Tuning a nanobody against an Acinetobacter YHS domain-containing protein

Target, the YHS domain-containing protein: MKKILLILTCISISHFANAKTQNYILANGGGVDDNGLLLKNTQGKTIYAYCNQKCGPWFDHDEETGGQILKKQYIEKKVQADIQFEKNADRVAGPSADESFYFIKQIKFIE

Starting nanobody: QVQLQESGGGLVQAGGSLRLSCTASGRTFFIYTMGWFRQAPGKDREFVAAIGVDGVTTDNAGSVKGRFTISRDNAKNTVYLQMNSLKPEDTAVYYCAATHRGITRLLSDYGYWGQGTQVTVSS

Structure prediction before any mutation:
């Protein structure tokens, strides 16, 4: 009886543990080897989240870094995104696999 | 290229506090892991603290744990080092540094450096 109830509880907890989409202002973005977005929440706090292949063709070449920078047309646009704090697991080049970052799981622009 | 400028150094009594600031020029501060290093007279430059792009993940040298706190404000292009319970052995030039890598203690991983700010802790 306890094992069956624990399995059902774990399924429910796993369902709630998946992140929810939230509204952000797209304050900036870019990177050298891997792109990310600087997202501003409703409290004005910024979070840098790696695109994780979820961003579109939103970047220009950045002469300052030799990498990329968010196109001006997307700065201050509203987005809805699902962002998770996860171990790198070799997704971002350079950092250890065990270092954690915010990764974009889902993102779209809002009218 | 990002350019870094430290401020907030000075003379302070042992047991006192200082807050160092490092302001970055350029438009991409938010992509860098930021670090503080220090160099006492006659010694090699050593790691003090680093903060990741998330603004939350930090690493502190053992000699400063519990006394120094690194933080960042991407809106102001600034990284901070709050130094509490200062000791004479904290006397050094403090350098702000930036890297594209994750959190690292290795000087060679940091590609951009400030000019340094002097901190002197008197007994």
């Amino acid at each position: 009886m306890k094992k069956i109830l624990l399995i059902l509880t774990c399924i429910s907890i796993s369902h709630f543990a998946n992140a929810k989409t939230q509204n952000y202002i797209l304050a900036n973005g870019g990177g050298v080897d891997d792109n990310g977005l600087l997202l501003k929440n409703t409290q004005g706090k910024t979070i840098y989240a790696y695109c994780n292949q979820k961003c579109g063709p939103w970047f220009d070449h950045d002469e300052e870094t030799g990498g990329q920078i968010l196109k001006k047309q997307y700065i201050e646009k509203k987005v809805q995104a699902d962002i998770q704090f996860e171990k790198n697991a070799d997704r971002v080049a350079g950092p250890s696999a065990d270092e954690s970052f915010y990764f974009i799981k889902q993102i779209k622009f809002i009218e | 290229q990002v350019q870094l400028q430290e401020s907030g150094g000075g003379l302070v009594q042992a047991g006192g506090s200082l807050r160092l600031s490092c302001t970055a020029s350029g438009r991409t501060f938010f992509i860098y892991t930021m670090g503080w290093f220090r160099q006492a007279p006659g010694k090699d430059r050593e790691f003090v603290a680093a903060i990741g792009v998330d603004g939350v993940t930090t690493d502190n040298a053992g000699s400063v744990k519990g006394r120094f706190t690194i933080s960042r404000d991407n809106a102001k292009n600034t990284v901070y080092l709050q130094m509490n319970s200062l000791k004479p052995e904290d006397t050094a030039v403090y350098y702000c540094a930036a890297t594209h890598r994750g959190i690292t203690r290795l000087l060679s991983d940091y590609g951009y450096w400030g000019q340094g700010t002097q901190v002197t802790v008197s007994s």

Residues are numbered sequentially along each chain, without an antibody numbering scheme. All structures and outcomes here are computed, and none has been checked by experiment.

The site combines an aromatic patch (target Y48 and F101), a glycine-rich strand (target G29 to G31) and an acidic stretch (target D62 and E64). At the start, the binder's CDR1 loop spans all three: its F30 and I31 lie against the strand and target Y48, while its R27 forms a salt bridge with target D62. CDR2 meets the aromatic patch, and CDR3 reaches target V32 and E99. Every edit is to the binder, and each variant is built on the incumbent, the best design so far.

Could G26→N/T28→N/V53→Y weaken the interaction with the target?

Result: Yes, the predicted loss is large. In the incumbent, binder G26 grazes target E64, binder T28 hydrogen-bonds to it, and binder V53 rests on target Y48 and F101. The variant cannot be placed reliably, so no single edit can be blamed.

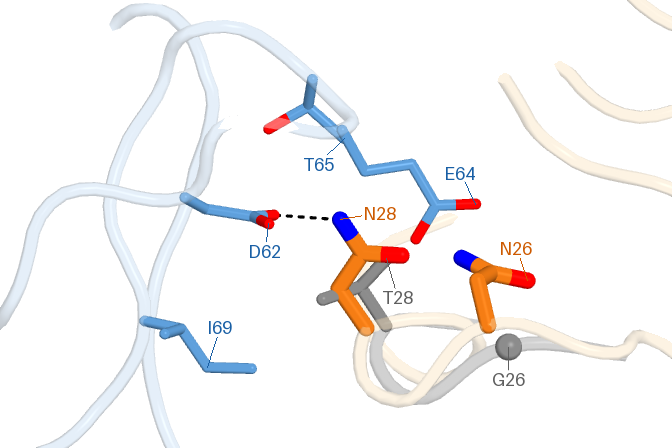
T28→N and G26→N near target D62, E64 and T65, with old side chains gray, new ones orange and target residues blue. Here and below, any dashes link polar atoms that lie close in one sampled model; a bond that most other predictions lack is treated as absent in the text.

Should R27→G/I31→L/R101→W be considered a downgrade?

Result: Yes, a large predicted downgrade. Glycine cannot make binder R27's salt bridge, a plausible cost. But binder I31, against target G31 and Y48, and binder R101, near target P95, change too, and no trustworthy pose emerges to separate the effects.

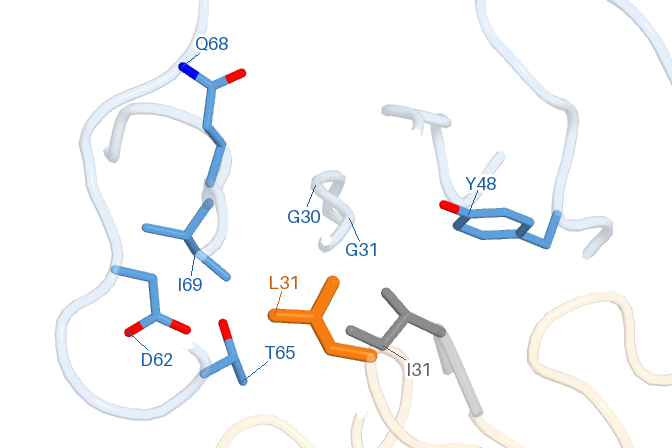
I31→L beside target G30, G31, Y48 and D62.

Does F30→L/D54→N/T57→S outperform the incumbent?

Result: Yes, it is predicted to, and it becomes the incumbent. In CDR1, L30 keeps the phenylalanine's contacts with target N28, G29 and Y48 but releases target L38. In CDR2, position 54 moves from target F85 and Y102 to Y48, Y50 and F101, hydrogen-bonding to Y50, while binder S57 stays peripheral. The pose shifts, and binder R27 trades its salt bridge for hydrogen bonds to target N28 and the backbone of target L70. The credit belongs to the edits jointly.

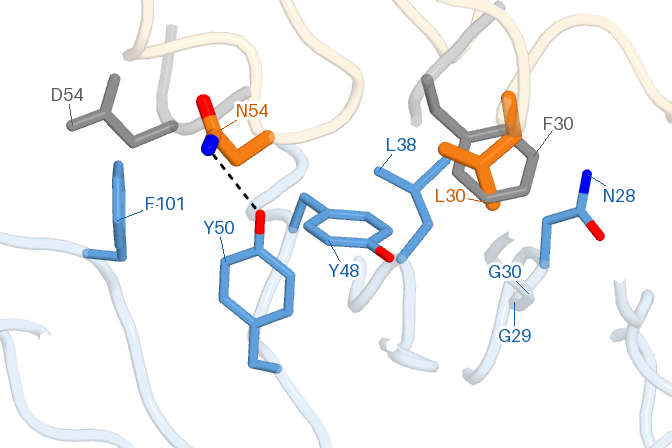
F30→L and D54→N with target N28, G29, Y48, Y50 and F101.

Does Y32→P/N54→D/S57→L make this a weaker binder?

Result: Yes, weaker in the prediction. Binder position 32 moves from target T65 to V32. Binder D54 keeps the bond to target Y50 but leaves Y48, and binder L57 settles on target P95, E99 and F101. Binder R27 loses its hydrogen bonds to target N28 and L70, perhaps because the rigid proline reshapes CDR1.

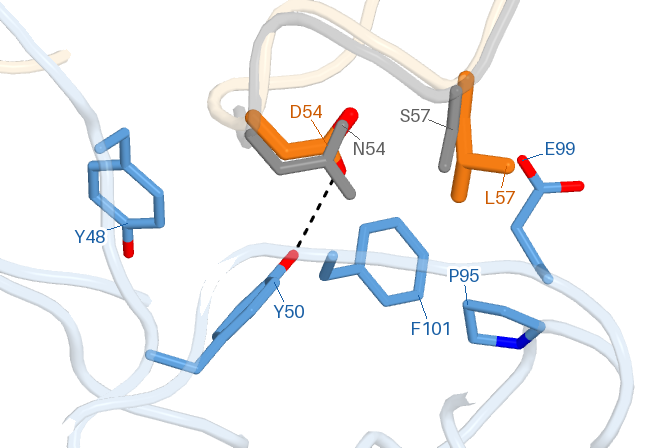
N54→D and S57→L near target Y50, P95, E99 and F101.

Were the binder to carry V53→I, how would it fare?

Result: Likely on par with the incumbent, which stays. Both side chains rest on target Y48, and the extra carbon finds no new partner.

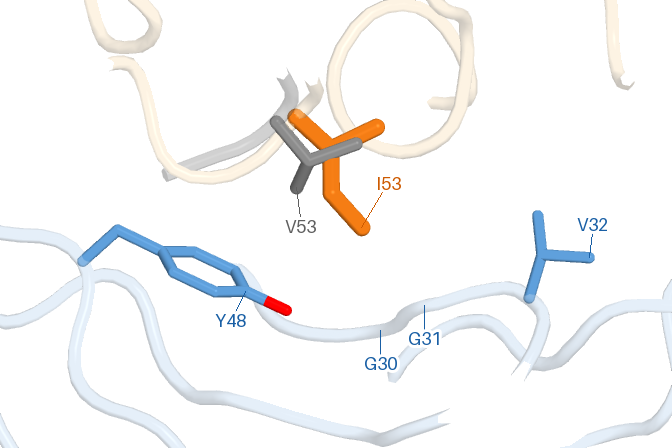
V53→I beside target V32 and Y48.

Could S57→R weaken the interaction?

Result: Yes, the modelled weakening is large. Where the serine only brushes the target, arginine forms a salt bridge with target E99. However, binder N54 loses its packing on target Y50, and binder Y112 its hydrogen bond to target E64. The long side chain may reach its partner at the expense of the wider fit.

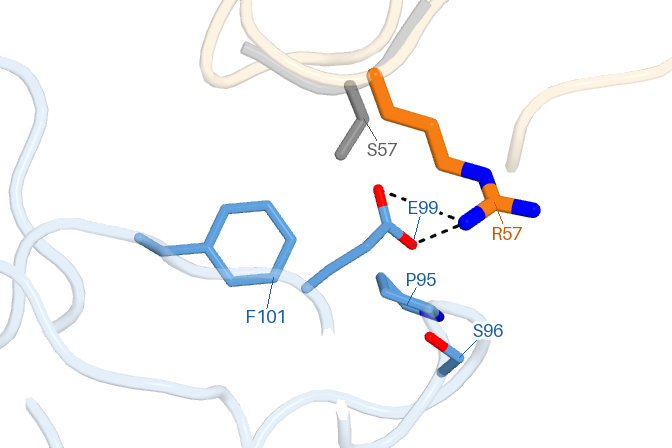
S57→R near target P95, E99 and F101.

Would T28→S/L30→N/N54→Y count as a step down?

Result: Yes, a large predicted one, with no dependable pose. Binder T28 has little contact to lose. Position 30, though, puts a polar amide where leucine lies against target G29 and Y48, and position 54 brings a bulky ring to target Y48 and Y50. Either could be responsible.

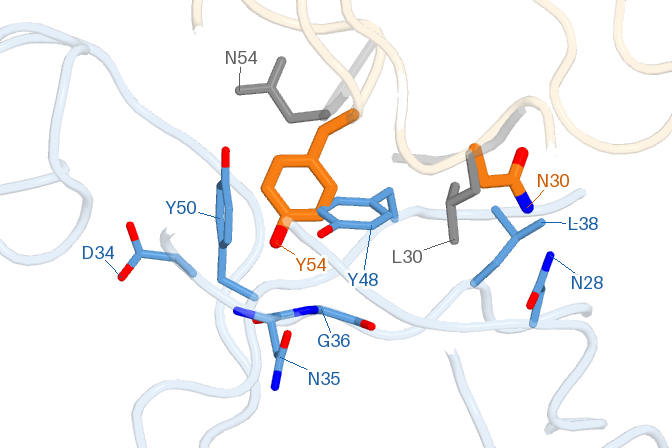
N54→Y and L30→N, overlaid on the incumbent's pose, near target N28, L38, Y48 and Y50.

Does I31→L/H100→R outperform the incumbent?

Result: Yes, predicted binding improves, and both edits are kept. Binder L31 retains the isoleucine's contacts with target G30, G31, D62 and T65 and extends to target Q68 and I69. In CDR3, R100 lies on target T65 as the histidine did, and adds a hydrogen bond to the backbone of target E64. Longer reach may help at both positions, though neither edit is tested alone.

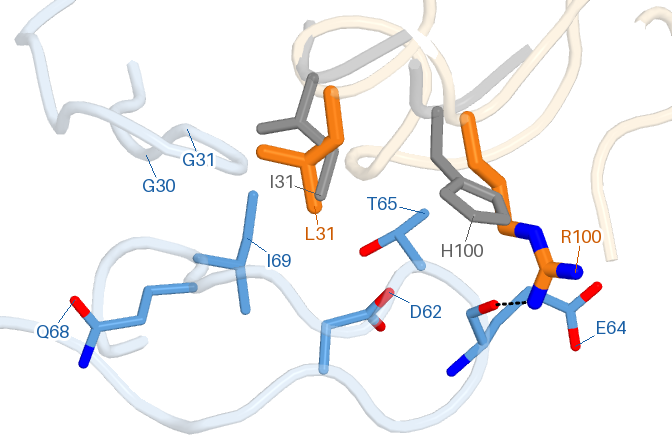
I31→L and H100→R with target G31, D62, E64, T65 and Q68.

Does N54→S make this a weaker binder?

Result: No, a far stronger one by prediction, and it is the new incumbent. Serine still sits against target Y48 and Y50, but gives up the hydrogen bond to Y50 and the contact with target F101. Elsewhere, binder R27 gains packing on target I69, and binder Y112 on target E64. The contacts do not explain so large a gain, though a smaller residue may let CDR2 seat more comfortably against the rings.

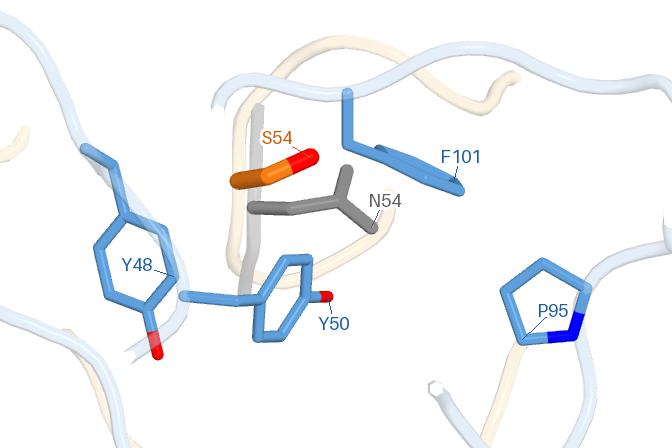
N54→S beside target Y48, Y50 and F101.

Were the binder to carry L30→V/L31→Y, how would it fare?

Result: Likely far worse than the incumbent. The shorter binder V30 keeps target Y48 but slips from target N28 and G29 to G30. Binder Y31 spreads further than leucine, hydrogen-bonding to target D62 and the backbone of target Q68. Meanwhile, binder S54 loses target Y50 and binder V56 loses target F101, suggesting that the reshaped CDR1 displaces CDR2.

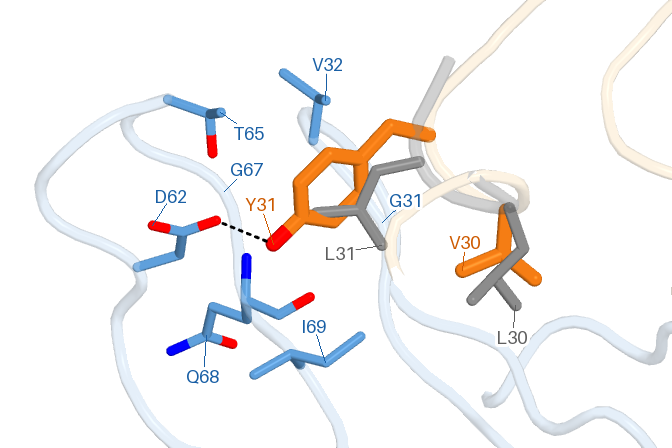
L31→Y and L30→V with target G31, V32, D62 and Q68.

Could V53→L/S54→L weaken the interaction?

Result: Yes, greatly, according to the prediction. Binder position 53 leaves target Y48 for V32, and binder L30 also loses Y48. Binder L54 touches target Y48 and Y50 just as serine does. Leucine often suits aromatic surfaces, but this pair may be too bulky here.

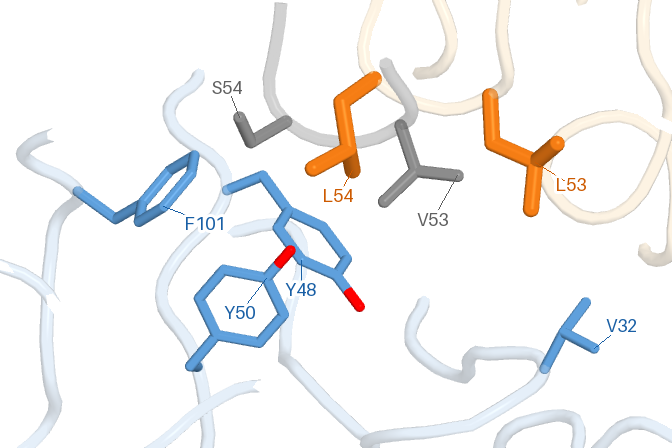
S54→L and V53→L near target V32, Y48 and Y50.

Should V53→I/S54→N/S57→T be considered a downgrade?

Result: Yes, a large computed downgrade. Binder I53 stays on target Y48, and binder T57 keeps the hydrogen bond that S57 now makes to target E99. Binder N54 regains the bond to target Y50 and the contact with F101. Since V53→I alone was neutral and N54→S alone a large gain, the returning asparagine is the leading suspect, although the threonine may contribute.

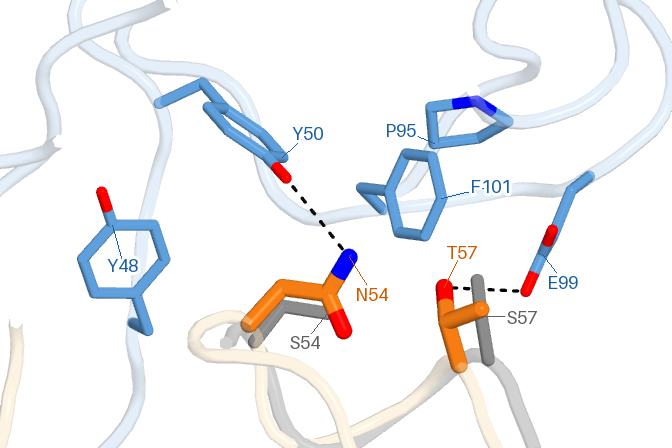
S54→N and S57→T with target Y48, Y50, E99 and F101.

Does L30→A/Y112→N outperform the incumbent?

Result: No, it is expected to underperform badly. Binder A30 only skims target N28, L38 and Y48, where leucine packs against N28, G29 and Y48. In CDR3, N112 loses the tyrosine's hydrogen bond and packing with target E64. Binder L31 and S54 also shed contacts, so the smaller side chains may loosen the whole interface.

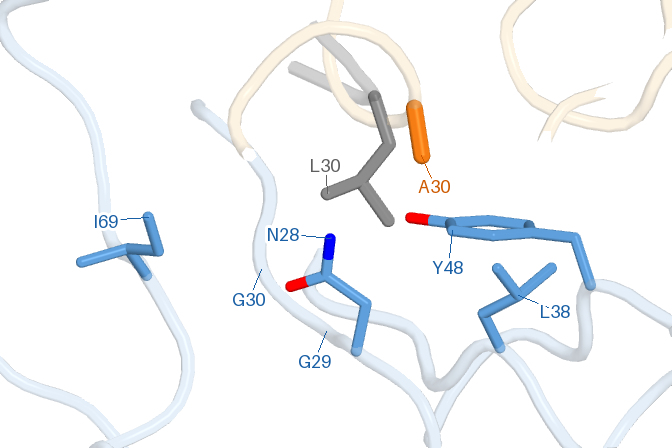
L30→A near target N28, G29, L38 and Y48.

Does R27→M/L31→S/R100→Q make this a weaker binder?

Result: Yes, far weaker in the model, which finds no convincing pose. The edits replace binder R27, bonded to target N28 and L70, binder L31, which covers target G30 and G31, and binder R100, now bonded to the backbone of target T65. Lost charge and lost nonpolar bulk could both matter.

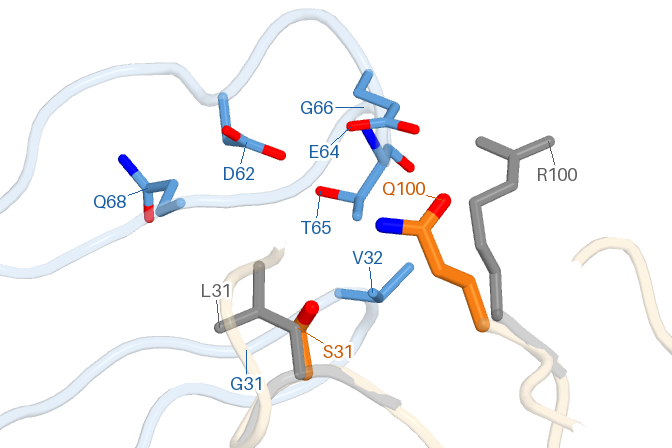
L31→S and R100→Q, overlaid on the incumbent's pose, near target G31, D62, E64 and T65.

Were the binder to carry R27→K/S54→R/R100→H, how would it fare?

Result: Likely far worse, and its placement is uncertain. Lysine and histidine may not reproduce the arginines' hydrogen bonds to the backbone of target L70 and T65, while binder R54 may crowd target Y48 and Y50. These possibilities cannot be told apart.

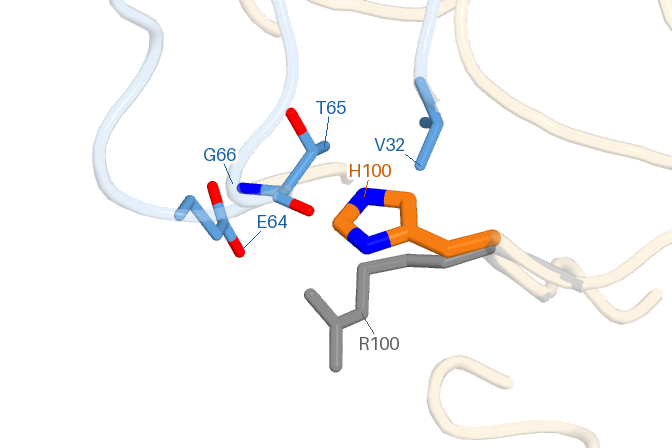
R100→H, overlaid on the incumbent's pose, near target E64, T65 and G66.

Could Y112→L weaken the interaction?

Result: Unlikely; predicted binding stays similar, and the incumbent stays. Leucine gives up the tyrosine's hydrogen bond and packing with target E64, while binder R27 gains a hydrogen bond to target N28. The tyrosine thus looks dispensable, which points to L30→A as the likelier cause of the loss with L30→A/Y112→N.

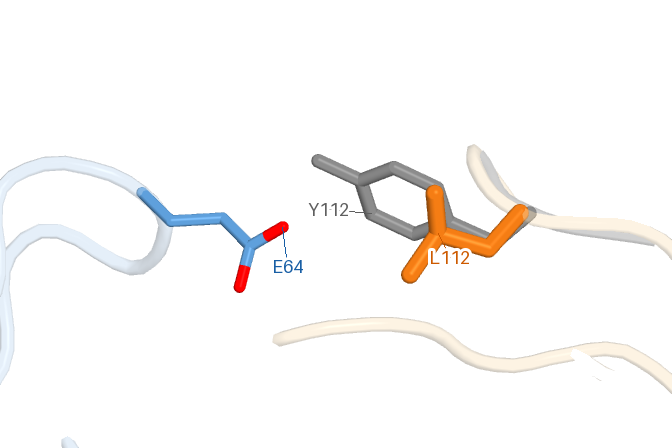
Y112→L beside target E64.

Would T28→S/Y32→Q/S57→T count as a step down?

Result: Yes, a large predicted one. Binder S28 gains a hydrogen bond to target D62, and binder T57 keeps the bond to target E99 while packing against it. But binder Q32 hardly reaches target T65, where the tyrosine rested, and binder S54 comes away from target Y48 and Y50. Those losses may outweigh the additions.

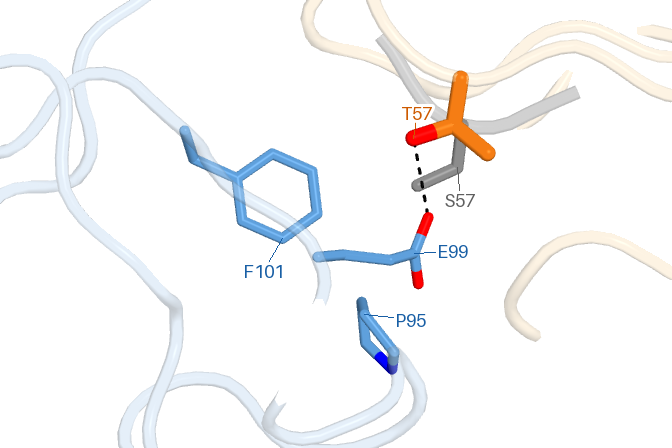
S57→T near target P95, E99 and F101.

The best design overall carries F30→L/I31→L/D54→S/T57→S/H100→R. It is predicted to bind far better than the start, with a confidently modelled interface.

Final nanobody: QVQLQESGGGLVQAGGSLRLSCTASGRTFLLYTMGWFRQAPGKDREFVAAIGVSGVSTDNAGSVKGRFTISRDNAKNTVYLQMNSLKPEDTAVYYCAATRRGITRLLSDYGYWGQGTQVTVSS

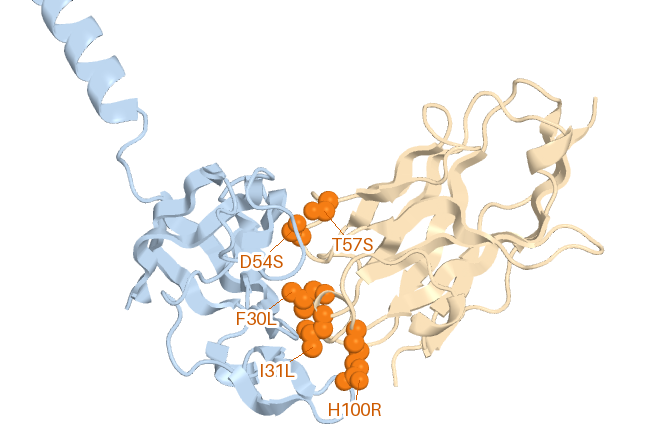
The whole final complex, with the target pale blue, the binder pale orange and side chains that differ from the start as orange spheres.

Against this target, the predictions favor medium-sized nonpolar side chains over the glycine-rich strand: leucine at binder position 30, reaching target N28, G29 and Y48, and at 31, spanning target G30, G31, D62 and T65. They favor a compact CDR2, with valine or isoleucine at 53 on target Y48, serine at 54 against target Y48 and Y50, and serine at 57 beside target E99. The best supported single choice is serine over asparagine at 54.

Arginines at binder positions 27 and 100, which hydrogen-bond to the target backbone, and tyrosine at 32 on target T65 look worth keeping, although they were only changed alongside other residues. Binder position 112 tolerates leucine. The predictions discourage shrinking the CDR1 leucines, enlarging binder positions 54 or 57, and adding a salt bridge or hydrogen bond at the cost of the fit against target Y48 and Y50.